Interviewer: The target is Protein aveugle: MTRASAPPRLVYRWSVTDVQKWLRRHLSDYHSLYSEHFLQHDIAGAALVRLSRPQLQNMGIADPKHREDIYREIAKLRLKSDLLEIRNVYTNVKGDAVLV

The starting antibody Fv, numbered sequentially along each chain, is: VH: QVQLQQSDAELVKPGASVKISCKASGYNFTSIRMHWAKQKPEQGLEWIGYIAPKSGDTKYNEKFKGKATLTADKSSSTAYMQLNSLTSEDSAVYFCKRGTFGHWGQGTTLTVSS VL: DIQMTQSPASLSVSVGETVTITCRASENINDDLAWYQQKQGKSPQLLVYAADFLADGVPSRFSGSGSGTQYSLKINSLQSEDFGSYYCQHFYDDPYTFGGGTRLEIK

A model of the two together, with the target as the first chain:
């Protein structure tokens, strides 16, 4: 039986490794500066999407410009994740006729 | 710095229980899972499990279910591993480790006399 | 359980040589792998995380590589302080198993 391709992975299911790969790919200007900060706080996807500006500062990201840049990328990721979740619920309602 | 200070070496008799401690400092103890590992010279390293100190939720390697019990005391920032019904096979060095890729404790040597 | 097959089990080399240690996972672990160095009587120390990220403070002569089921740790221009034991560990799915280790000795 041939397996179909997997659906896009939701960020809240990301491992610490997935977060590190995302940092390198999407925040490349800061990856050498801050990937260790995320590592040392064991940030996986569920934690990533809930990070606040004060939490970024507490993690040791002292430059407010850098915190804003990072927060903005996290916010984009959170929005994308929320849209995928809404789409999945809508699809399930159409297919299963269960929830609205 | 982050520091994980483990309790002193233990010499115990077969059939007894022991409780190894891991005191954390330099970070928010409740925000990160604490992992435990066993090392025997001839058998290498084995993952025992973790505890999430905030909720108390645990995950165990099936091999260690019934042998190890993981707990955490938030007020003292200390994680514990209790080992029950000790045999010579439990003689090893035991490590705590902060999170997935984090710091290791210094290790606690357990010797079960037989 | 995901099995980690590490090789070689031991290696005798001279200072200045380049060495490569490998770990093969029994299934895809999606780069969710760490490499550790352990000196005799000490705790393991992180060298590489997420397959190819170098941990803070680790000399650049160390590097990790690989993907899927095949991963390697490379040590360029070996130094005397690099002798000891090396382990890989995956974190893809529990139990988070270790490789069998590699003992690196001075020739």
């Amino acid at each position: 039986m041939t397996r179909a391709s997997a659906p896009p992975r939701l960020v809240y299911r990301w491992s610490v490794t997935d977060v590190q790969k995302w940092l390198r790919r999407h925040l490349s200007d800061y990856h050498s500066l801050y990937s260790e900060h995320f590592l040392q706080h064991d940030i996986a996807g569920a934690a990533l999407v809930r990070l606040s500006r004060p939490q970024l500062q507490n993690m040791g990201i002292a430059d407010p410009k850098h915190r804003e840049d990072i927060y903005r990328e996290i916010a984009k990721l959170r929005l994308k994740s929320d849209l995928l979740e809404i789409r999945n619920v809508y699809t399930n309602v159409k297919g299963d006729a269960v929830l609205v | 710095q982050v520091q994980l200070q483990q309790s002193d070496a233990e010499l115990v008799k077969p059939g007894a229980s022991v409780k190894i401690s891991c005191k954390a400092s330099g970070y928010n103890f409740t925000s990160i899972r604490m992992h435990w590992a066993k090392q025997k010279p001839e058998q290498g390293l084995e993952w025992i499990g973790y505890i999430a100190p905030k909720s108390g939720d645990t995950k165990y390697n099936e091999k260690f279910k019934g042998k190890a019990t993981l707990t955490a005391d938030k007020s003292s920032s200390t994680a514990y591993m209790q080992l029950n019904s000790l045999t010579s096979e439990d003689s090893a060095v035991y490590f705590c480790k902060r999170g997935t890729f984090g710091h290791w404790g210094q290790g606690t040597t357990l010797t079960v006399s037989s | 359980d995901i099995q980690m097959t590490q090789s070689p089990a031991s290696l005798s080399v001279s200072v200045g040589e380049t060495v490569t240690i490998t770990c093969r996972a029994s299934e895809n672990i999606n780069d969710d792998l760490a490499w550790y160095q352990q000196k005799q009587g000490k705790s393991p120390q992180l060298l590489v995380y997420a397959a190819d990220f170098l941990a803070d403070g680790v000399p650049s002569r160390f590097s990790g590589s690989g993907s899927g089921t095949q991963y390697s740790l490379k040590i360029n221009s070996l130094q005397s302080e690099d002798f000891g034991s090396y382990y890989c560990q995956h974190f893809y799915d529990d139990p988070y198993t270790f490789g069998g280790g590699t003992r690196l000795e001075i020739k």

Designer: Every complex here is modelled, and every outcome is predicted rather than measured.

Interviewer: What happens in the first round, with heavy F101Y and light A55K?

Designer: Heavy Phe101 rests against target Val16 and Leu39, while light Ala55 has no lasting contact. Together the mutations are predicted to stabilize the complex, so this becomes the template, the design we build on. Tyr101 keeps the packing and hydrogen-bonds to target Thr17, Lys55 forms a salt bridge with target Glu36, and light Asp32 gains a hydrogen bond to target Ser15. The new hydroxyl, the complementary charge or both may be responsible.

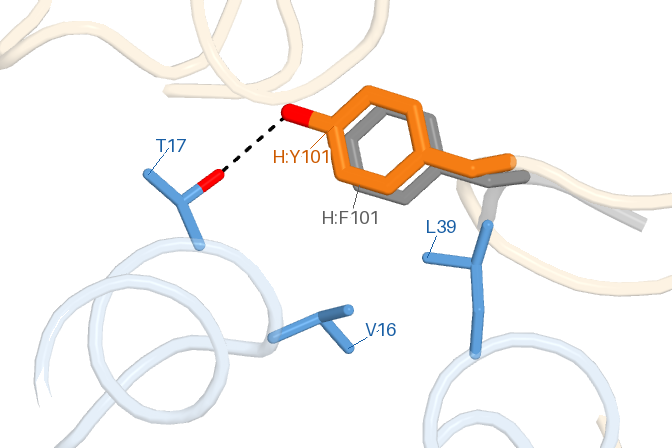
Heavy F101Y is shown with the old side chain gray, the new one orange, and target Val16, Thr17 and Leu39 blue. The close-ups each come from a single predicted structure, whose polar contacts are dashed; a bond that most other predictions lack is treated as absent in the text.

Interviewer: What about light D56E?

Designer: Asp56 lies against target Glu36 and hydrogen-bonds to it through the backbone, despite their like charges. The variant ranks about level, so the template stays. Glu56 makes the same contacts, and a longer acid presumably leaves the repulsion unresolved.

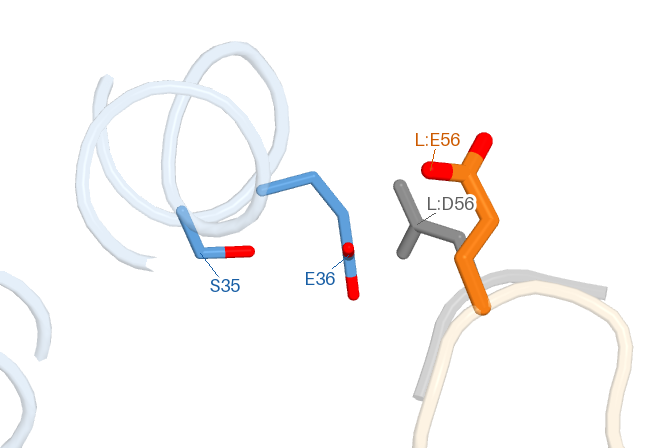
Light D56E appears beside target Ser35 and Glu36.

Interviewer: And light D31Y?

Designer: Asp31 touches target Lys21 and forms a salt bridge with it. The mutation is predicted to weaken binding and is dropped. Tyrosine still touches the lysine, and heavy Thr100 picks up target Val16, but packing apparently cannot replace the charge pair.

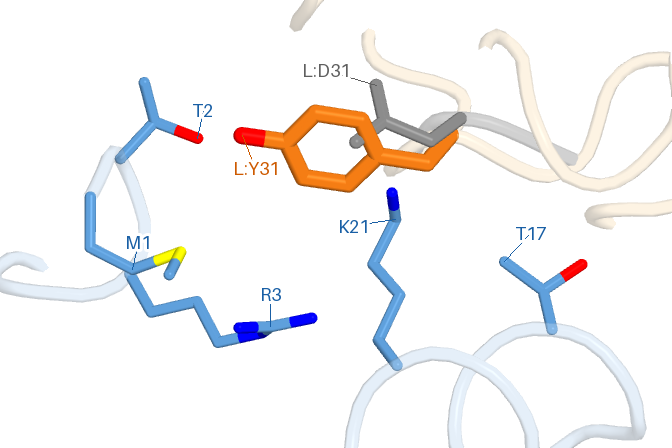
Light D31Y is drawn with target Arg3, Thr17 and Lys21.

Interviewer: How does heavy R98T fare?

Designer: Arg98 leans on target Gln40 and hydrogen-bonds to its backbone. Predicted binding is essentially unchanged, and the template keeps arginine. Thr98 has no steady contact, while heavy Thr100 again meets target Val16. Either the arginine contributes little or that packing compensates.

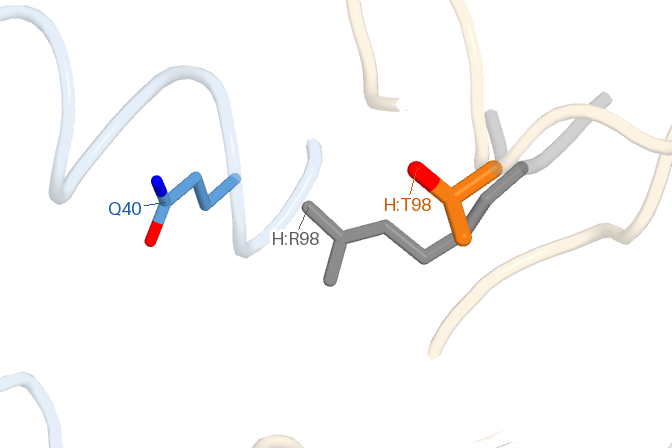
Heavy R98T is shown near target Gln40.

Interviewer: What if heavy T100I accompanies light D31Y?

Designer: Heavy Thr100 hydrogen-bonds to target Asp42 through both backbone and side chain, and light Asp31 pairs with target Lys21. This variant ranks far lower and is discarded. It cannot be placed reliably on the target, so its contacts are unknown. Isoleucine lacks threonine's hydroxyl, which may compound the cost already seen for D31Y.

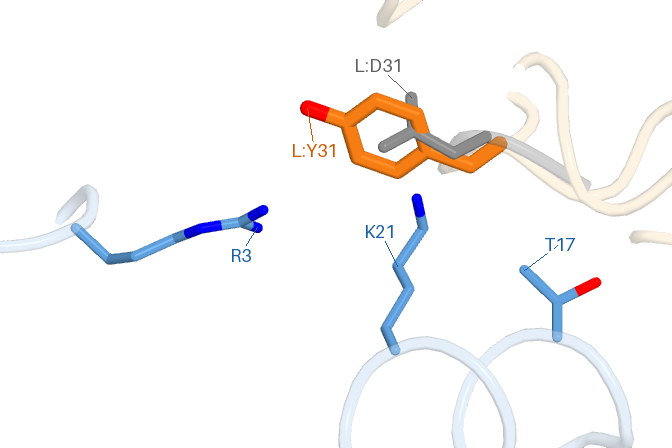
Light D31Y appears with target Arg3, Thr17 and Lys21.

Interviewer: What do light D32N and D93S do?

Designer: Asp32 hydrogen-bonds to target Ser15 and Thr17, whereas Asp93 has no regular partner on the target. The result is a better predicted binder and becomes the template. Asn32 keeps those bonds and also packs against Thr17, light Asn30 meets target Ser5, and Ser93 stays unengaged. A neutral amide may be easier to bury beside these hydroxyls, though either mutation could account for the gain.

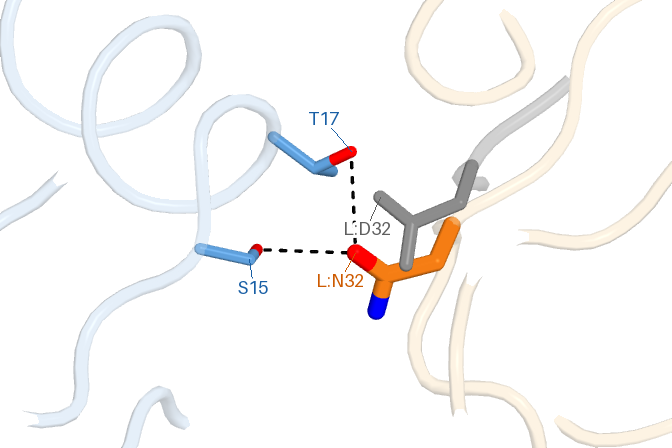
Light D32N sits beside target Ser15 and Thr17.

Interviewer: How about heavy T100H with heavy Y101L?

Designer: Thr100 now touches target Val16 as well as bonding to Asp42, and Tyr101 contacts target Val16, Thr17 and Leu39. The pair is predicted to destabilize the complex severely and is set aside. No dependable binding geometry emerges. Histidine may fit poorly, and leucine offers neither a ring nor a hydroxyl.

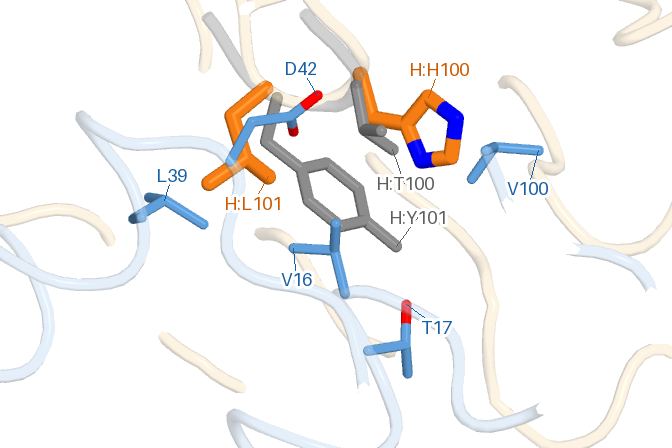
Heavy T100H and Y101L are overlaid on the template's pose, near target Val16, Thr17, Leu39 and Asp42.

Interviewer: And heavy I32V with light Y49L?

Designer: Heavy Ile32 lies against target His41 and Asp42, and light Tyr49, a framework residue, against target Gln20 and Leu39. These mutations are expected to hurt, so neither is kept. Both smaller side chains reach the same partners, perhaps filling the space less well.

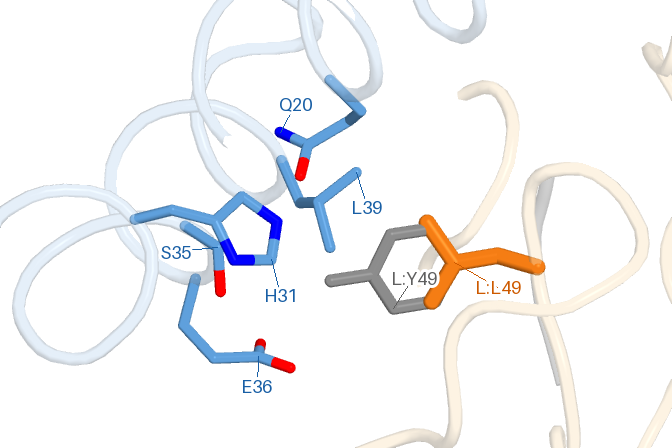
Light Y49L is shown among target Gln20, His31, Ser35, Glu36 and Leu39.

Interviewer: What comes of light N30L?

Designer: Asn30 rests on target Ser5. The ranking hardly moves, and the template stands. Leucine only grazes target Thr17 and Lys21, suggesting that the Ser5 contact is dispensable.

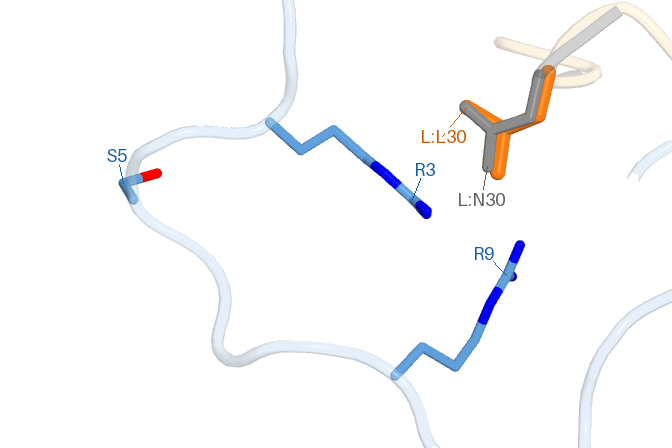
Light N30L is drawn with target Arg3, Ser5 and Arg9.

Interviewer: How does the round with light Y49F and Y96H go?

Designer: Tyr49 sits against target Gln20 and Leu39, while Tyr96 makes no sustained contact. The variant is a much poorer predicted binder and is dropped. Phe49 retains the packing and His96 gains no partner, so the contacts don't explain the loss.

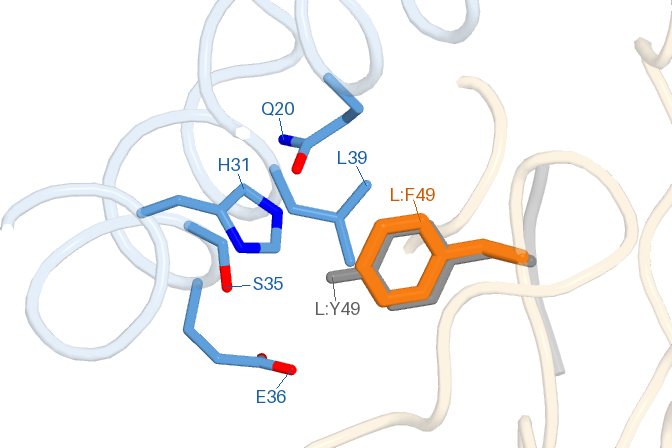
Light Y49F appears among target Gln20, His31, Ser35, Glu36 and Leu39.

Interviewer: What about heavy Y101S plus light Y92R?

Designer: Heavy Tyr101 covers target Val16 and Leu39 and bonds to Thr17, while light Tyr92 has no stable contact. The combination is predicted to weaken binding greatly and is not carried forward. Ser101 holds only Leu39, and Arg92 finds no steady partner. Serine is probably too short to span this patch, although the arginine may also cost something.

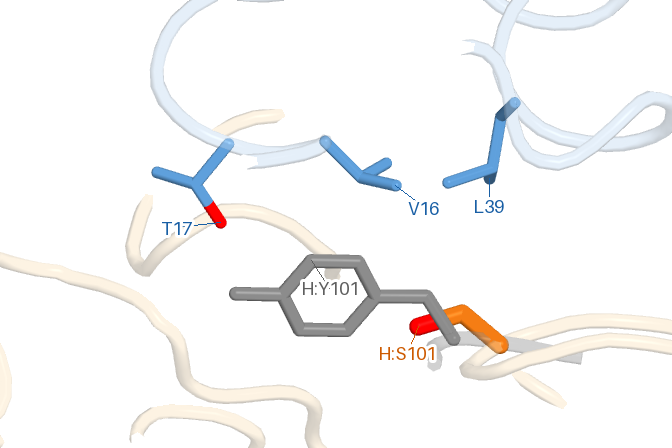
Heavy Y101S is shown with target Val16, Thr17 and Leu39.

Interviewer: And light F91L?

Designer: Phe91, in the third light-chain binding loop, has no persistent contact with the target. The mutation is predicted to strengthen binding and joins the template. Leu91 has none either, so contacts leave this unexplained. It might let neighbouring loops settle differently.

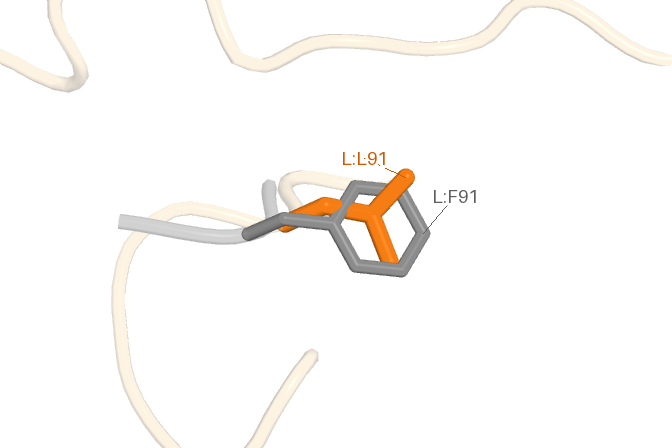
Light F91L is shown with no target residue close enough to draw.

Interviewer: What happens with light N32I and Y49F?

Designer: Asn32 bonds to target Ser15 and Thr17. In this template, Tyr49 hydrogen-bonds to target Ser35 besides touching Gln20 and Leu39. The variant ranks much lower and is rejected. Its placement is uncertain, but neither new side chain can hydrogen-bond, which plausibly contributes.

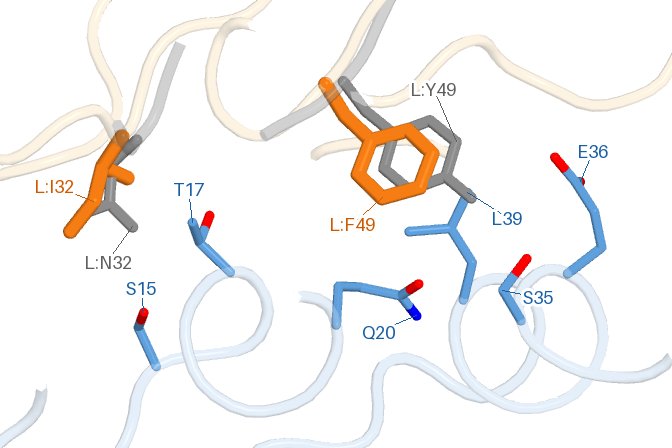
Light N32I and Y49F are overlaid on the template's pose, near target Ser15, Thr17, Gln20, Ser35 and Leu39.

Interviewer: What do light N32D and K55A do?

Designer: They restore the starting residues where Asn32 engages target Ser15 and Thr17 and Lys55 pairs with target Glu36. This is expected to hurt, so the template holds. Asp32 keeps the hydrogen bonds but loses the Thr17 packing, and Ala55 loses Glu36. Those losses seem to outweigh the contacts gained, light Asp31 against target Lys21 and a hydrogen bond from light Tyr49 to target Gln20.

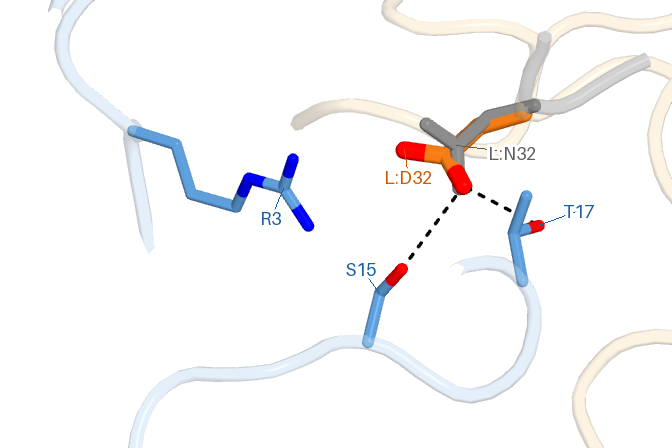
Light N32D appears beside target Arg3, Ser15 and Thr17.

Interviewer: How does heavy G99R fare?

Designer: Gly99 just brushes target Asp42. Arginine is predicted to destabilize the complex greatly, so glycine stays. The variant has no trustworthy pose to inspect. Despite the nearby acid, this loop may need glycine's small size or backbone freedom.

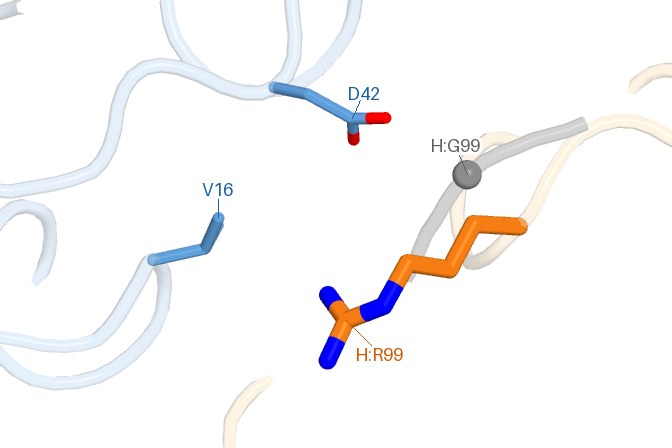
Heavy G99R is drawn with target Val16 and Asp42.

Interviewer: And light Y49R with K55W?

Designer: Tyr49 contacts target Gln20, Ser35 and Leu39, and Lys55 forms its salt bridge with target Glu36. This is a far poorer predicted binder and is set aside. Its contacts cannot be assigned reliably, but tryptophan cannot supply the salt bridge, and arginine probably suits the nonpolar Leu39 less than a ring does.

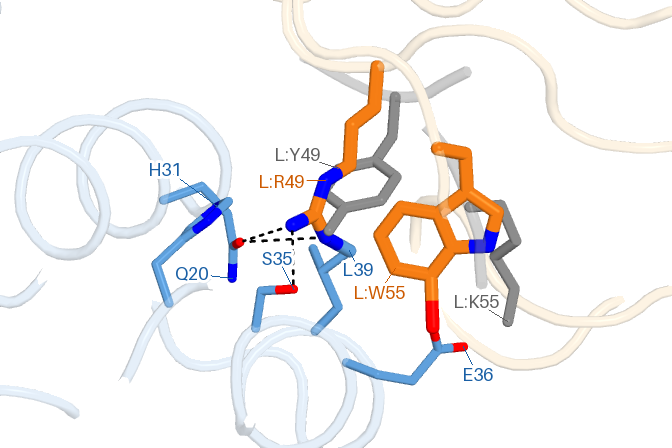
Light Y49R and K55W are shown among target Gln20, His31, Ser35, Glu36 and Leu39.

Interviewer: Which design is best overall?

Designer: The template carrying heavy F101Y and light D32N, A55K, F91L and D93S. It ranks far higher than the start, with moderate confidence in its predicted interface. Its sequence is: VH: QVQLQQSDAELVKPGASVKISCKASGYNFTSIRMHWAKQKPEQGLEWIGYIAPKSGDTKYNEKFKGKATLTADKSSSTAYMQLNSLTSEDSAVYFCKRGTYGHWGQGTTLTVSS VL: DIQMTQSPASLSVSVGETVTITCRASENINDNLAWYQQKQGKSPQLLVYAADFLKDGVPSRFSGSGSGTQYSLKINSLQSEDFGSYYCQHLYSDPYTFGGGTRLEIK

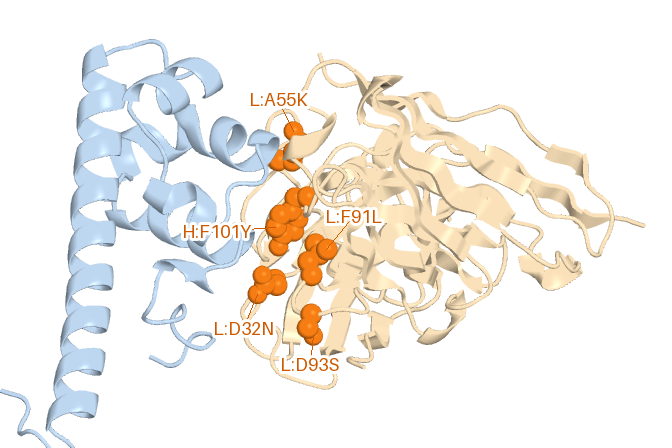
The final complex shows the target in pale blue, the binder in pale orange, and side chains that differ from the start as orange spheres.

Interviewer: What does this target want from a binder?

Designer: The predictions favor tyrosines at heavy 101 and light 49, with rings against the target's Val16, Gln20 and Leu39 surface and hydroxyls for nearby polar groups. They favor small polar partners too: heavy Thr100 for target Asp42, and light Asn32 for target Ser15 and Thr17. Opposite charges are preferred, with light Asp31 facing target Lys21 and, in the final model, Arg3, and light Lys55 facing target Glu36. Most of these preferences come from paired mutations, so individual credit is uncertain.

Leucine at light 91 is favored without steady target contact. Light Asp52 and Phe53 engage target Arg24 but remain untested. The predictions argue against putting a bulky residue at heavy Gly99, shrinking the interface tyrosines, or trading these hydrogen bonds and salt bridges for hydrophobic bulk.